# Nanobody substitutions against a Caldilinea head-tail adaptor protein

Target, the head-tail adaptor protein of Caldilinea sp.: MASSVVGKNQAATAFNKVWRMLGKPTLSIVVPISEWVLPTGVNYSRHYDQFVDENGVAVNVDWASQPSLSSPFLTRQAPRSVRLQLPGQSTVNEMTVVLPWSSIAQERIAAAWGVNINGQIYRVRSWECQPAGVDDPASIAVQLAEENR

Starting nanobody, numbered sequentially along the chain: QVQLQESGGGLVQAGGSLRLSCAASGRTFSSYAIGWFRQAPGKEREFVATVGPFSRTTVYADFVKGRFTLSRDNAKNMVYLQMNSLKPEDTAVYYCGASRAPINNFGEDNVDYWGQGTQVTVSS

This is the structural model for those sequences.
Amino acid sequence: MASSVVGKNQAATAFNKVWRMLGKPTLSIVVPISEWVLPTGVNYSRHYDQFVDENGVAVNVDWASQPSLSSPFLTRQAPRSVRLQLPGQSTVNEMTVVLPWSSIAQERIAAAWGVNINGQIYRVRSWECQPAGVDDPASIAVQLAEENR
Amino acid sequence: QVQLQESGGGLVQAGGSLRLSCAASGRTFSSYAIGWFRQAPGKEREFVATVGPFSRTTVYADFVKGRFTLSRDNAKNMVYLQMNSLKPEDTAVYYCGASRAPINNFGEDNVDYWGQGTQVTVSS
Repeated sequence: MASSVVGKNQAATAFNKVWRMLGKPTLSIVVPISEWVLPTGVNYSRHYDQFVDENGVAVNVDWASQPSLSSPFLTRQAPRSVRLQLPGQSTVNEMTVVLPWSSIAQERIAAAWGVNINGQIYRVRSWECQPAGVDDPASIAVQLAEENR
Repeated sequence: QVQLQESGGGLVQAGGSLRLSCAASGRTFSSYAIGWFRQAPGKEREFVATVGPFSRTTVYADFVKGRFTLSRDNAKNMVYLQMNSLKPEDTAVYYCGASRAPINNFGEDNVDYWGQGTQVTVSS
């Protein structure tokens, strides 16, 4: 029990040391769609999980204008490209990042629409507290996939 | 699966106040907007108010602005509708609903889960 508190403090110190050395990189956790306010004439189609205009044609909604929570992060796994082989399909980059744990950060990742890193939006594929199954983890590992635009 | 249960309805005189509660249970409550609708006898169900999962945005129907206040407590999985200055025309069954749709696209047809409803009666 005392060793888990010491281990968390040591993990936080190690994270912050590397984080400062790398220039204090941050990401933004974008709120779920249920917090979004759509522009006039734009609706949400829950059947297709997409935004549509008045004619039912898919449109983009600016995620950059939506609220977000800032967090420190470190990259665990460098982005790798995944090529989709169908015509009209784009390349999708995947990466894994690690955030300092907090109950707020965990709640935001669990409900996130996406994660913005340096102007690129990523969708959350999965996430896991480290260590798993404890009340007060040290970090959150998040698997991200770049949204095709 | 989200389950919703309304409470706090009852009989009150015009000008009075009531506080409705919506208790949620089940899966990730914090990814849903929670809103209130009401339905008077012989009328269509109408939107009252909704609040986003992090209470950043709250939207009220025009007829209730200034009289009703919606609040949310994610730690308790509760949403509260404080209704003040009640009028006889506020008499209805009040329903809470949960939706992942954008806060300004929160309509009856976008609600994923409904509660059972609670009766509010405002006497003259």

All structures here are predicted, and the binding outcomes are computed from them rather than measured.

## Step 1: S55F+A101G

Carrying S55F+A101G, the binder is predicted to interact with the target far more weakly than the starting design, which remains the current lead. In the lead, S55 in CDR2 grazes target E35 and A101 in CDR3 rests against target Y44. The variant has no reliable pose. Crowding by phenylalanine or loss of the alanine methyl could each be responsible.

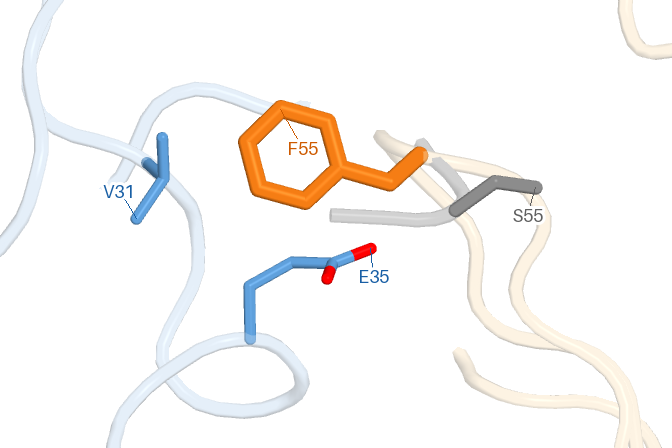
S55F near target V31 and E35, with the old side chain in gray, the new one in orange and target residues in blue. Each close-up shows one of several predicted models, with close polar atoms joined by dashes; the text goes by what most predictions agree on, which may be fewer bonds.

## Step 2: N104G

Once N104G is in place, predicted binding is much looser, and the lead stands. N104 in CDR3 lies against target V37 and L38 and hydrogen bonds to the L38 backbone. With glycine, the binder cannot be placed confidently. Removing the side chain probably costs an anchor and makes the loop more flexible.

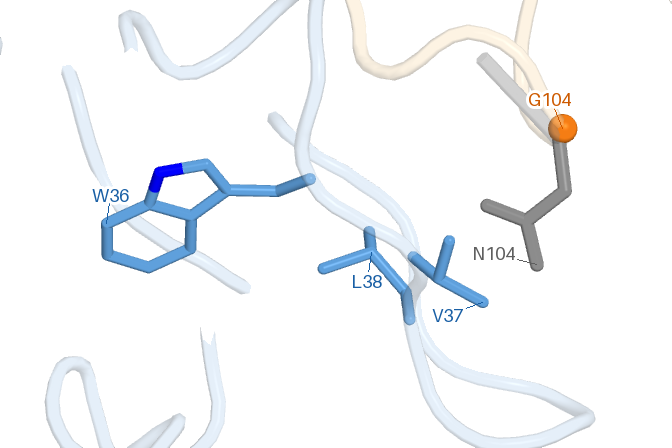
N104G beside target W36, V37 and L38.

## Step 3: R56G+A101G

With R56G+A101G, the binder is expected to bind far less tightly, so both are dropped. R56 in CDR2 contacts target E35 and P67, though it also sits near the like-charged target R108. The glycines strip away that side chain and the methyl facing target Y44, and no dependable pose emerges. Both pairs containing A101G fare badly, which casts suspicion on it without isolating it.

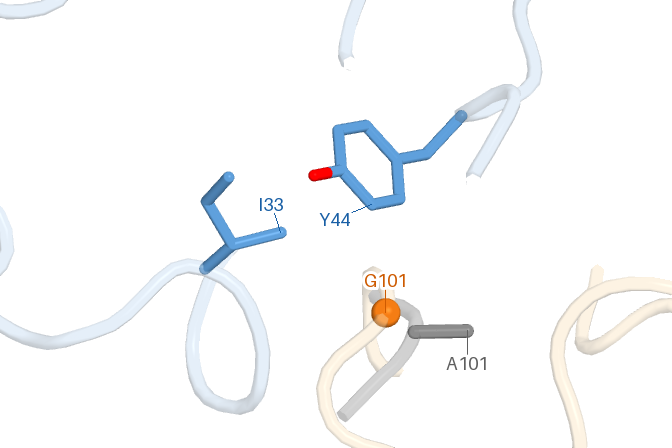
A101G beside target I33 and Y44.

## Step 4: G52S+G107S

Variant G52S+G107S behaves as an improved binder in the prediction and becomes the current lead. In CDR2, G52 only brushes target S34 and E35, whereas serine hydrogen bonds to E35. Binder S55 also gains a bond to E35 and binder S31 meets target A111, while R56 leaves target P67. Position 107 in CDR3 has no lasting contact before or after. A hydroxyl suits a glutamate partner, making G52S the likelier contributor, though the pair is not separated.

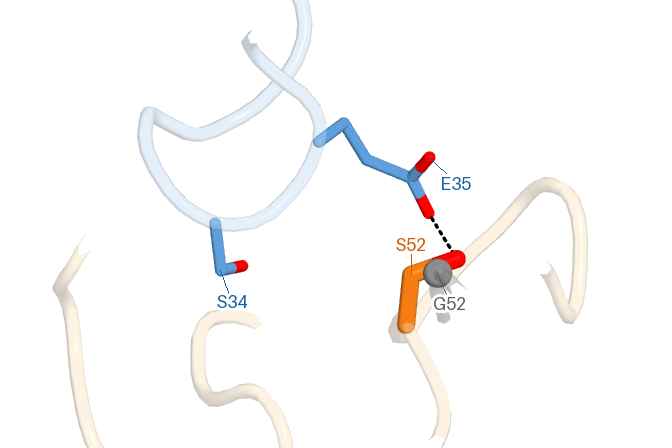
G52S beside target S34 and E35.

## Step 5: S30R+P102Y

With S30R+P102Y, the modelled binder appears to bind much less tightly, and the lead is kept. S30 in CDR1 is marginal to the interface, but P102 in CDR3 nestles among target I33, W36, L38 and Y44. The variant yields no trustworthy pose. Tyrosine may be too large for this hydrophobic patch, although the arginine could also contribute.

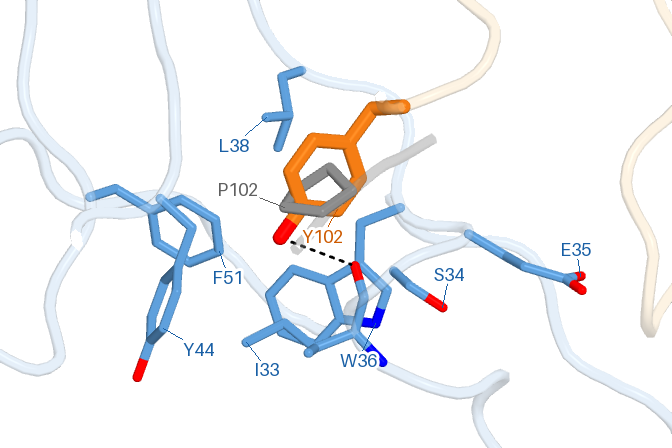
P102Y among target residues including I33, W36, L38 and Y44.

## Step 6: S99T

Carrying S99T, the binder forms a weaker predicted interaction than the current lead, so serine stays. Either residue at this CDR3 position makes only glancing contact with target S34. The contacts do not explain the loss.

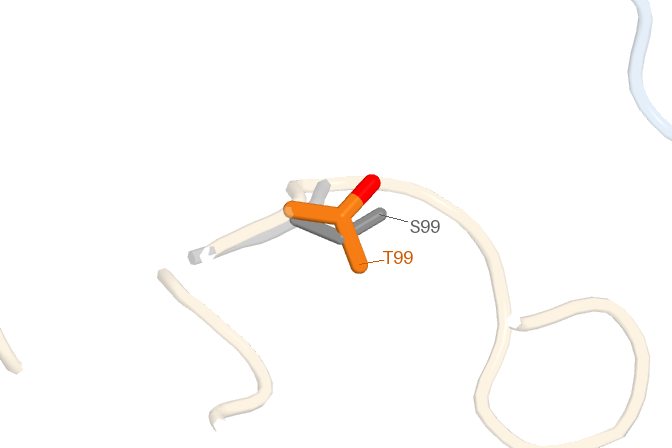
S99T, with no target residue close enough to be drawn.

## Step 7: S52T+F54P

Once S52T+F54P is introduced, the binder is predicted to bind more loosely, and neither is retained. T52 keeps the hydrogen bond to target E35 and also leans on it. F54 in CDR2 spans target V31, P32, E35, E107, R108 and A111. Proline gives up V31, E107 and the backbone bond to E35, consistent with its smaller ring and missing amide hydrogen.

Elsewhere, binder I103 loses its backbone pairing with target W36. New contacts, including a salt bridge from binder R100 to target D49, evidently do not compensate.

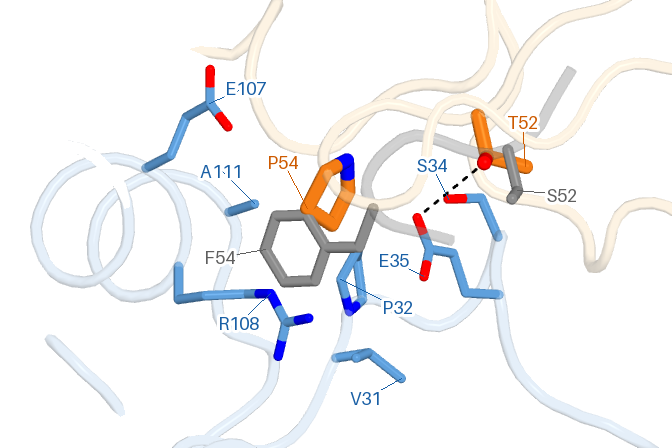
F54P and S52T near target P32, S34, E35, E107 and R108.

## Step 8: S52P

With S52P, the binder is expected to bind more tightly, and this variant takes over as the current lead. The serine's hydrogen bond to target E35 gives way to proline packing against the same residue, and binder F54 loses touch with target V31. The gain may come from a compact ring that fits against E35 while stiffening CDR2.

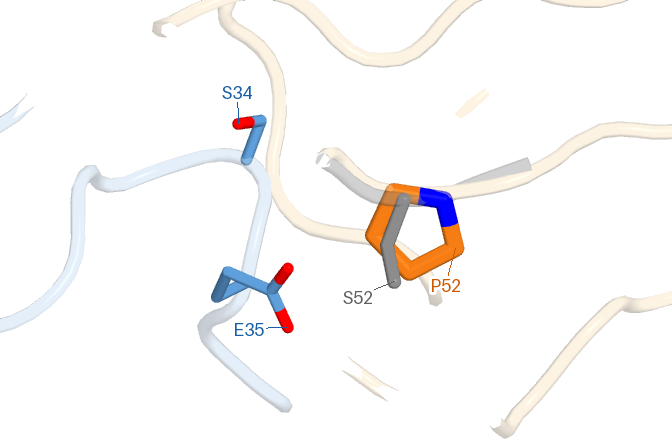
S52P beside target S34 and E35.

## Step 9: N105Y+N110G

Variant N105Y+N110G is modelled as a severely compromised binder and is set aside. N105 in CDR3 lies along target strand residues N43 and Y44, hydrogen bonding to the Y44 backbone. Tyrosine instead contacts target L38 and bonds to N43 and the V42 backbone. Position 110, also in CDR3, stays peripheral.

Binder R100 loses its backbone pairing with target S34, and P102 comes away from target W36. Either substitution may be disturbing how CDR3 sits.

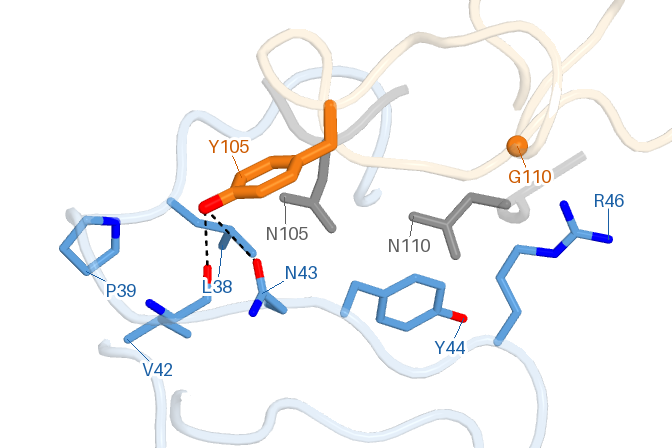
N105Y and N110G near target L38, V42, N43, Y44 and R46.

## Step 10: Y32N+R100D

With Y32N+R100D, the binder appears in the prediction to bind far less tightly, leaving the lead unchanged. Y32 in CDR1 just reaches target S34, while R100 in CDR3 pairs with it backbone to backbone. The variant has no reliable pose. Aspartate might be repelled by target D49, or the loops might need the tyrosine for support.

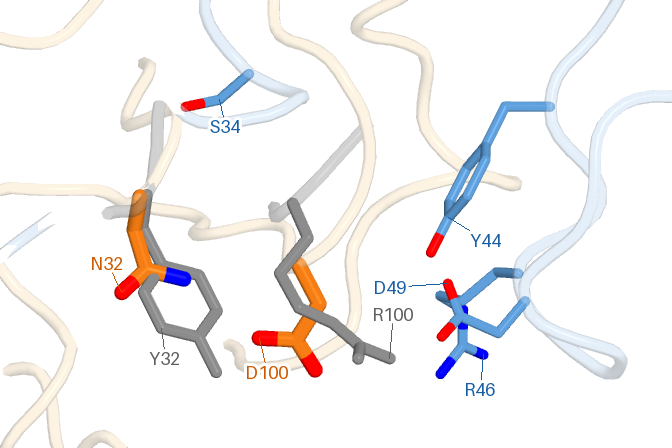
R100D and Y32N laid onto the earlier design's pose, near target S34, Y44, R46 and D49.

## Step 11: R56Y

Carrying R56Y, the binder forms a predicted interaction that roughly matches that of the current lead, which is kept. Neither arginine nor tyrosine holds a steady target contact in this setting, which fits the neutral result.

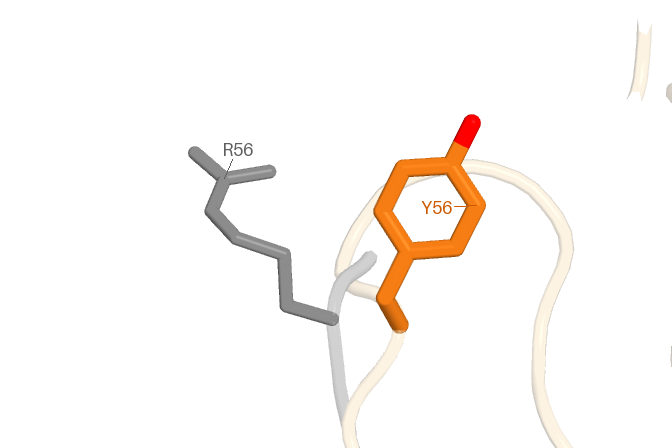
R56Y, with no target residue close enough to be drawn.

## Step 12: S55G+R56Y

Once S55G+R56Y is in place, predicted binding is tighter, and the pair enters the current lead. Position 55 loses its side-chain hydrogen bond to target E35 but keeps its backbone bond. Position 56, previously disengaged, now lies against target E35 and P67, bonds to E35 through its backbone and hydrogen bonds to target R108. Binder T57 reaches target V37, while P53 comes off E35.

Since R56Y alone is neutral, the gain depends on S55G. Glycine probably allows a turn that brings the tyrosine onto the target, though it is not tested with R56 retained.

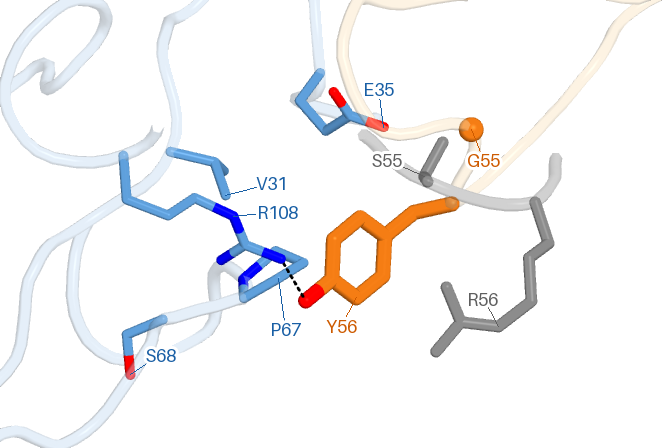
R56Y and S55G, with the old binder laid onto the new pose, near target E35, P67 and R108.

## Step 13: P53L+N105F

With P53L+N105F, the binder is expected to bind much less tightly, so the lead stands. P53 in CDR2 sits against target P32 and S34, and N105 bonds to the target Y44 backbone. The variant cannot be placed with confidence. Leucine may relax the CDR2 turn, and phenylalanine offers no side-chain hydrogen bond, but their effects are not separable.

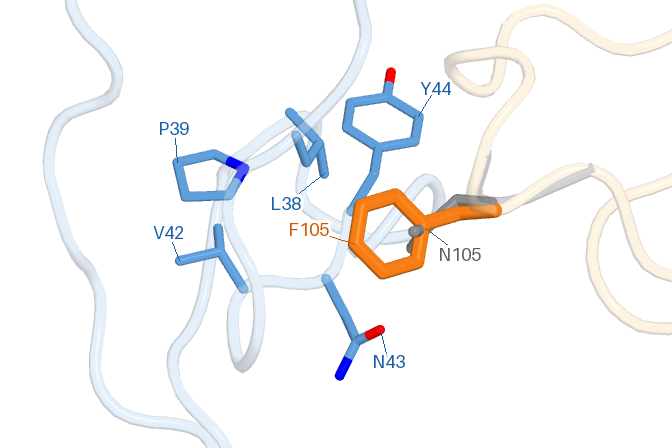
N105F laid onto the earlier design's pose, near target L38, N43 and Y44.

## Step 14: P52R

Variant P52R behaves as a far poorer binder in the prediction and is discarded. The proline fits against target E35, whereas arginine leaves no dependable pose. Its charge complements glutamate, but the long side chain probably has no room here.

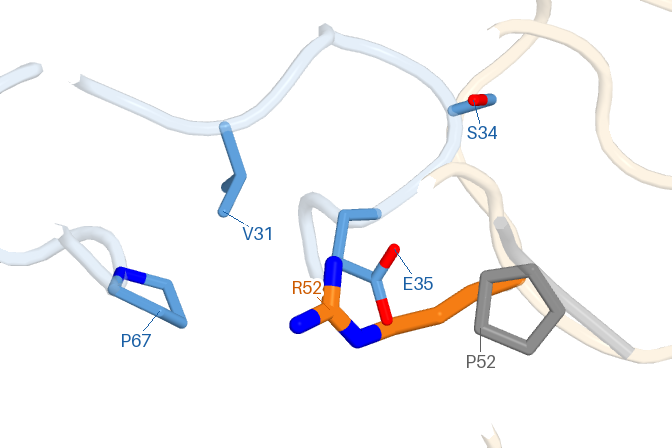
P52R laid onto the earlier design's pose, near target S34, E35 and P67.

## Step 15: P52G

With P52G, the modelled binder appears to bind much less tightly, and proline stays. Glycine merely skims target S34 and E35. Binder S31 loses its backbone bond to target S34, F54 leaves target E107, and Y56 loses its bond to target R108. New contacts, such as F54 with target L69, suggest a shifted loop. Position 52 seems to need a compact side chain that supports CDR2 against E35.

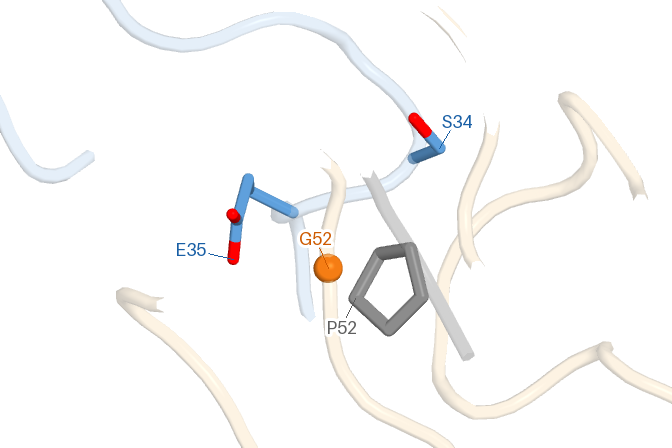
P52G beside target S34 and E35.

## Step 16: S30D+F54I

Carrying S30D+F54I, the binder forms a far weaker predicted interaction, and both are dropped. D30 rests on target A110, which serine hardly reaches. I54 keeps most of the phenylalanine's contacts but loses target E107, and binder Y56 pulls away from target E35 and P67. A branched side chain may seat CDR2 less well, or the aspartate may be unwelcome near acidic E107.

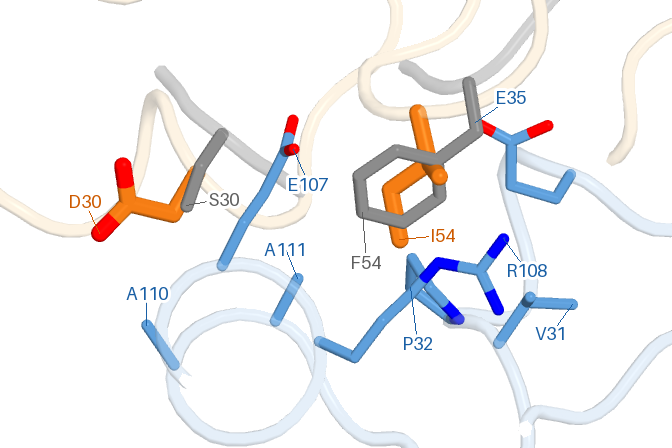
F54I and S30D near target P32, E35, E107, R108, A110 and A111.

## Step 17: F54V+A101M

Once F54V+A101M is introduced, predicted binding is much looser, and the lead is unchanged. Valine shrinks the broad F54 contact across target P32, E35 and the helix bearing R108, while methionine adds bulk where alanine meets target Y44. No reliable pose results, and either could be the cause.

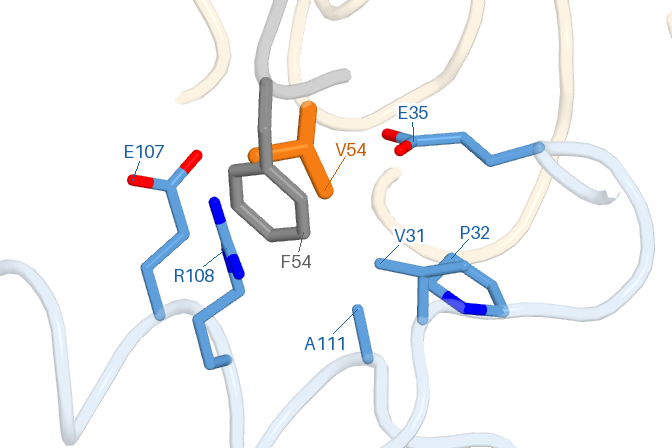
F54V near target P32, E35, E107, R108 and A111.

## The final design

The best design comes from step 12. It carries G52P+S55G+R56Y+G107S relative to the start and is predicted to bind far better, with a confidently modelled interface.

Final sequence: QVQLQESGGGLVQAGGSLRLSCAASGRTFSSYAIGWFRQAPGKEREFVATVPPFGYTTVYADFVKGRFTLSRDNAKNMVYLQMNSLKPEDTAVYYCGASRAPINNFSEDNVDYWGQGTQVTVSS

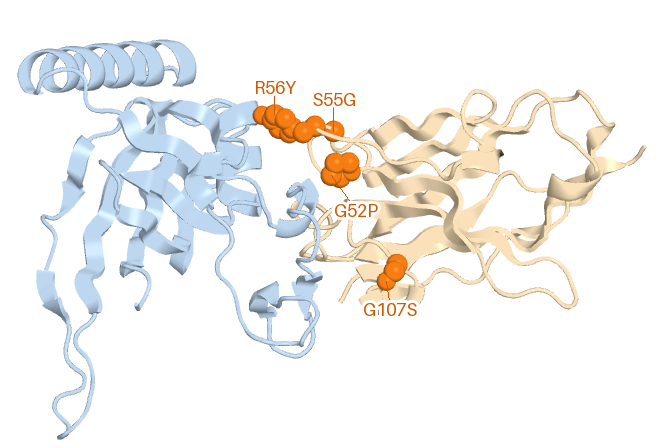
The final complex, with the target in pale blue, the binder in pale orange and side chains that differ from the start as orange spheres.

## What this target wants from a binder

The predictions favor a CDR2 shaped around target E35: compact proline at 52, backbone hydrogen bonds from 54 through 56, and glycine at 55 paired with a tyrosine at 56 that reaches target P67 and R108. They also favor keeping P53 and the broad aromatic ring of F54, although both are replaced only alongside other substitutions.

In CDR3, they favor small nonpolar A101 and P102 against the patch around target Y44, the I103 backbone paired with target S34 and W36, and asparagines at 104 and 105 bonding to the backbone of target L38 and Y44. Binder D112 supplies a salt bridge to target R46, though its contribution is untested.

The clearest things to avoid, each predicted to weaken binding on its own, are glycine or arginine at binder position 52, glycine at 104 and threonine at 99. Larger residues at 101, 102 or 105 and glycine at 101 also look unfavorable, on evidence from paired substitutions only.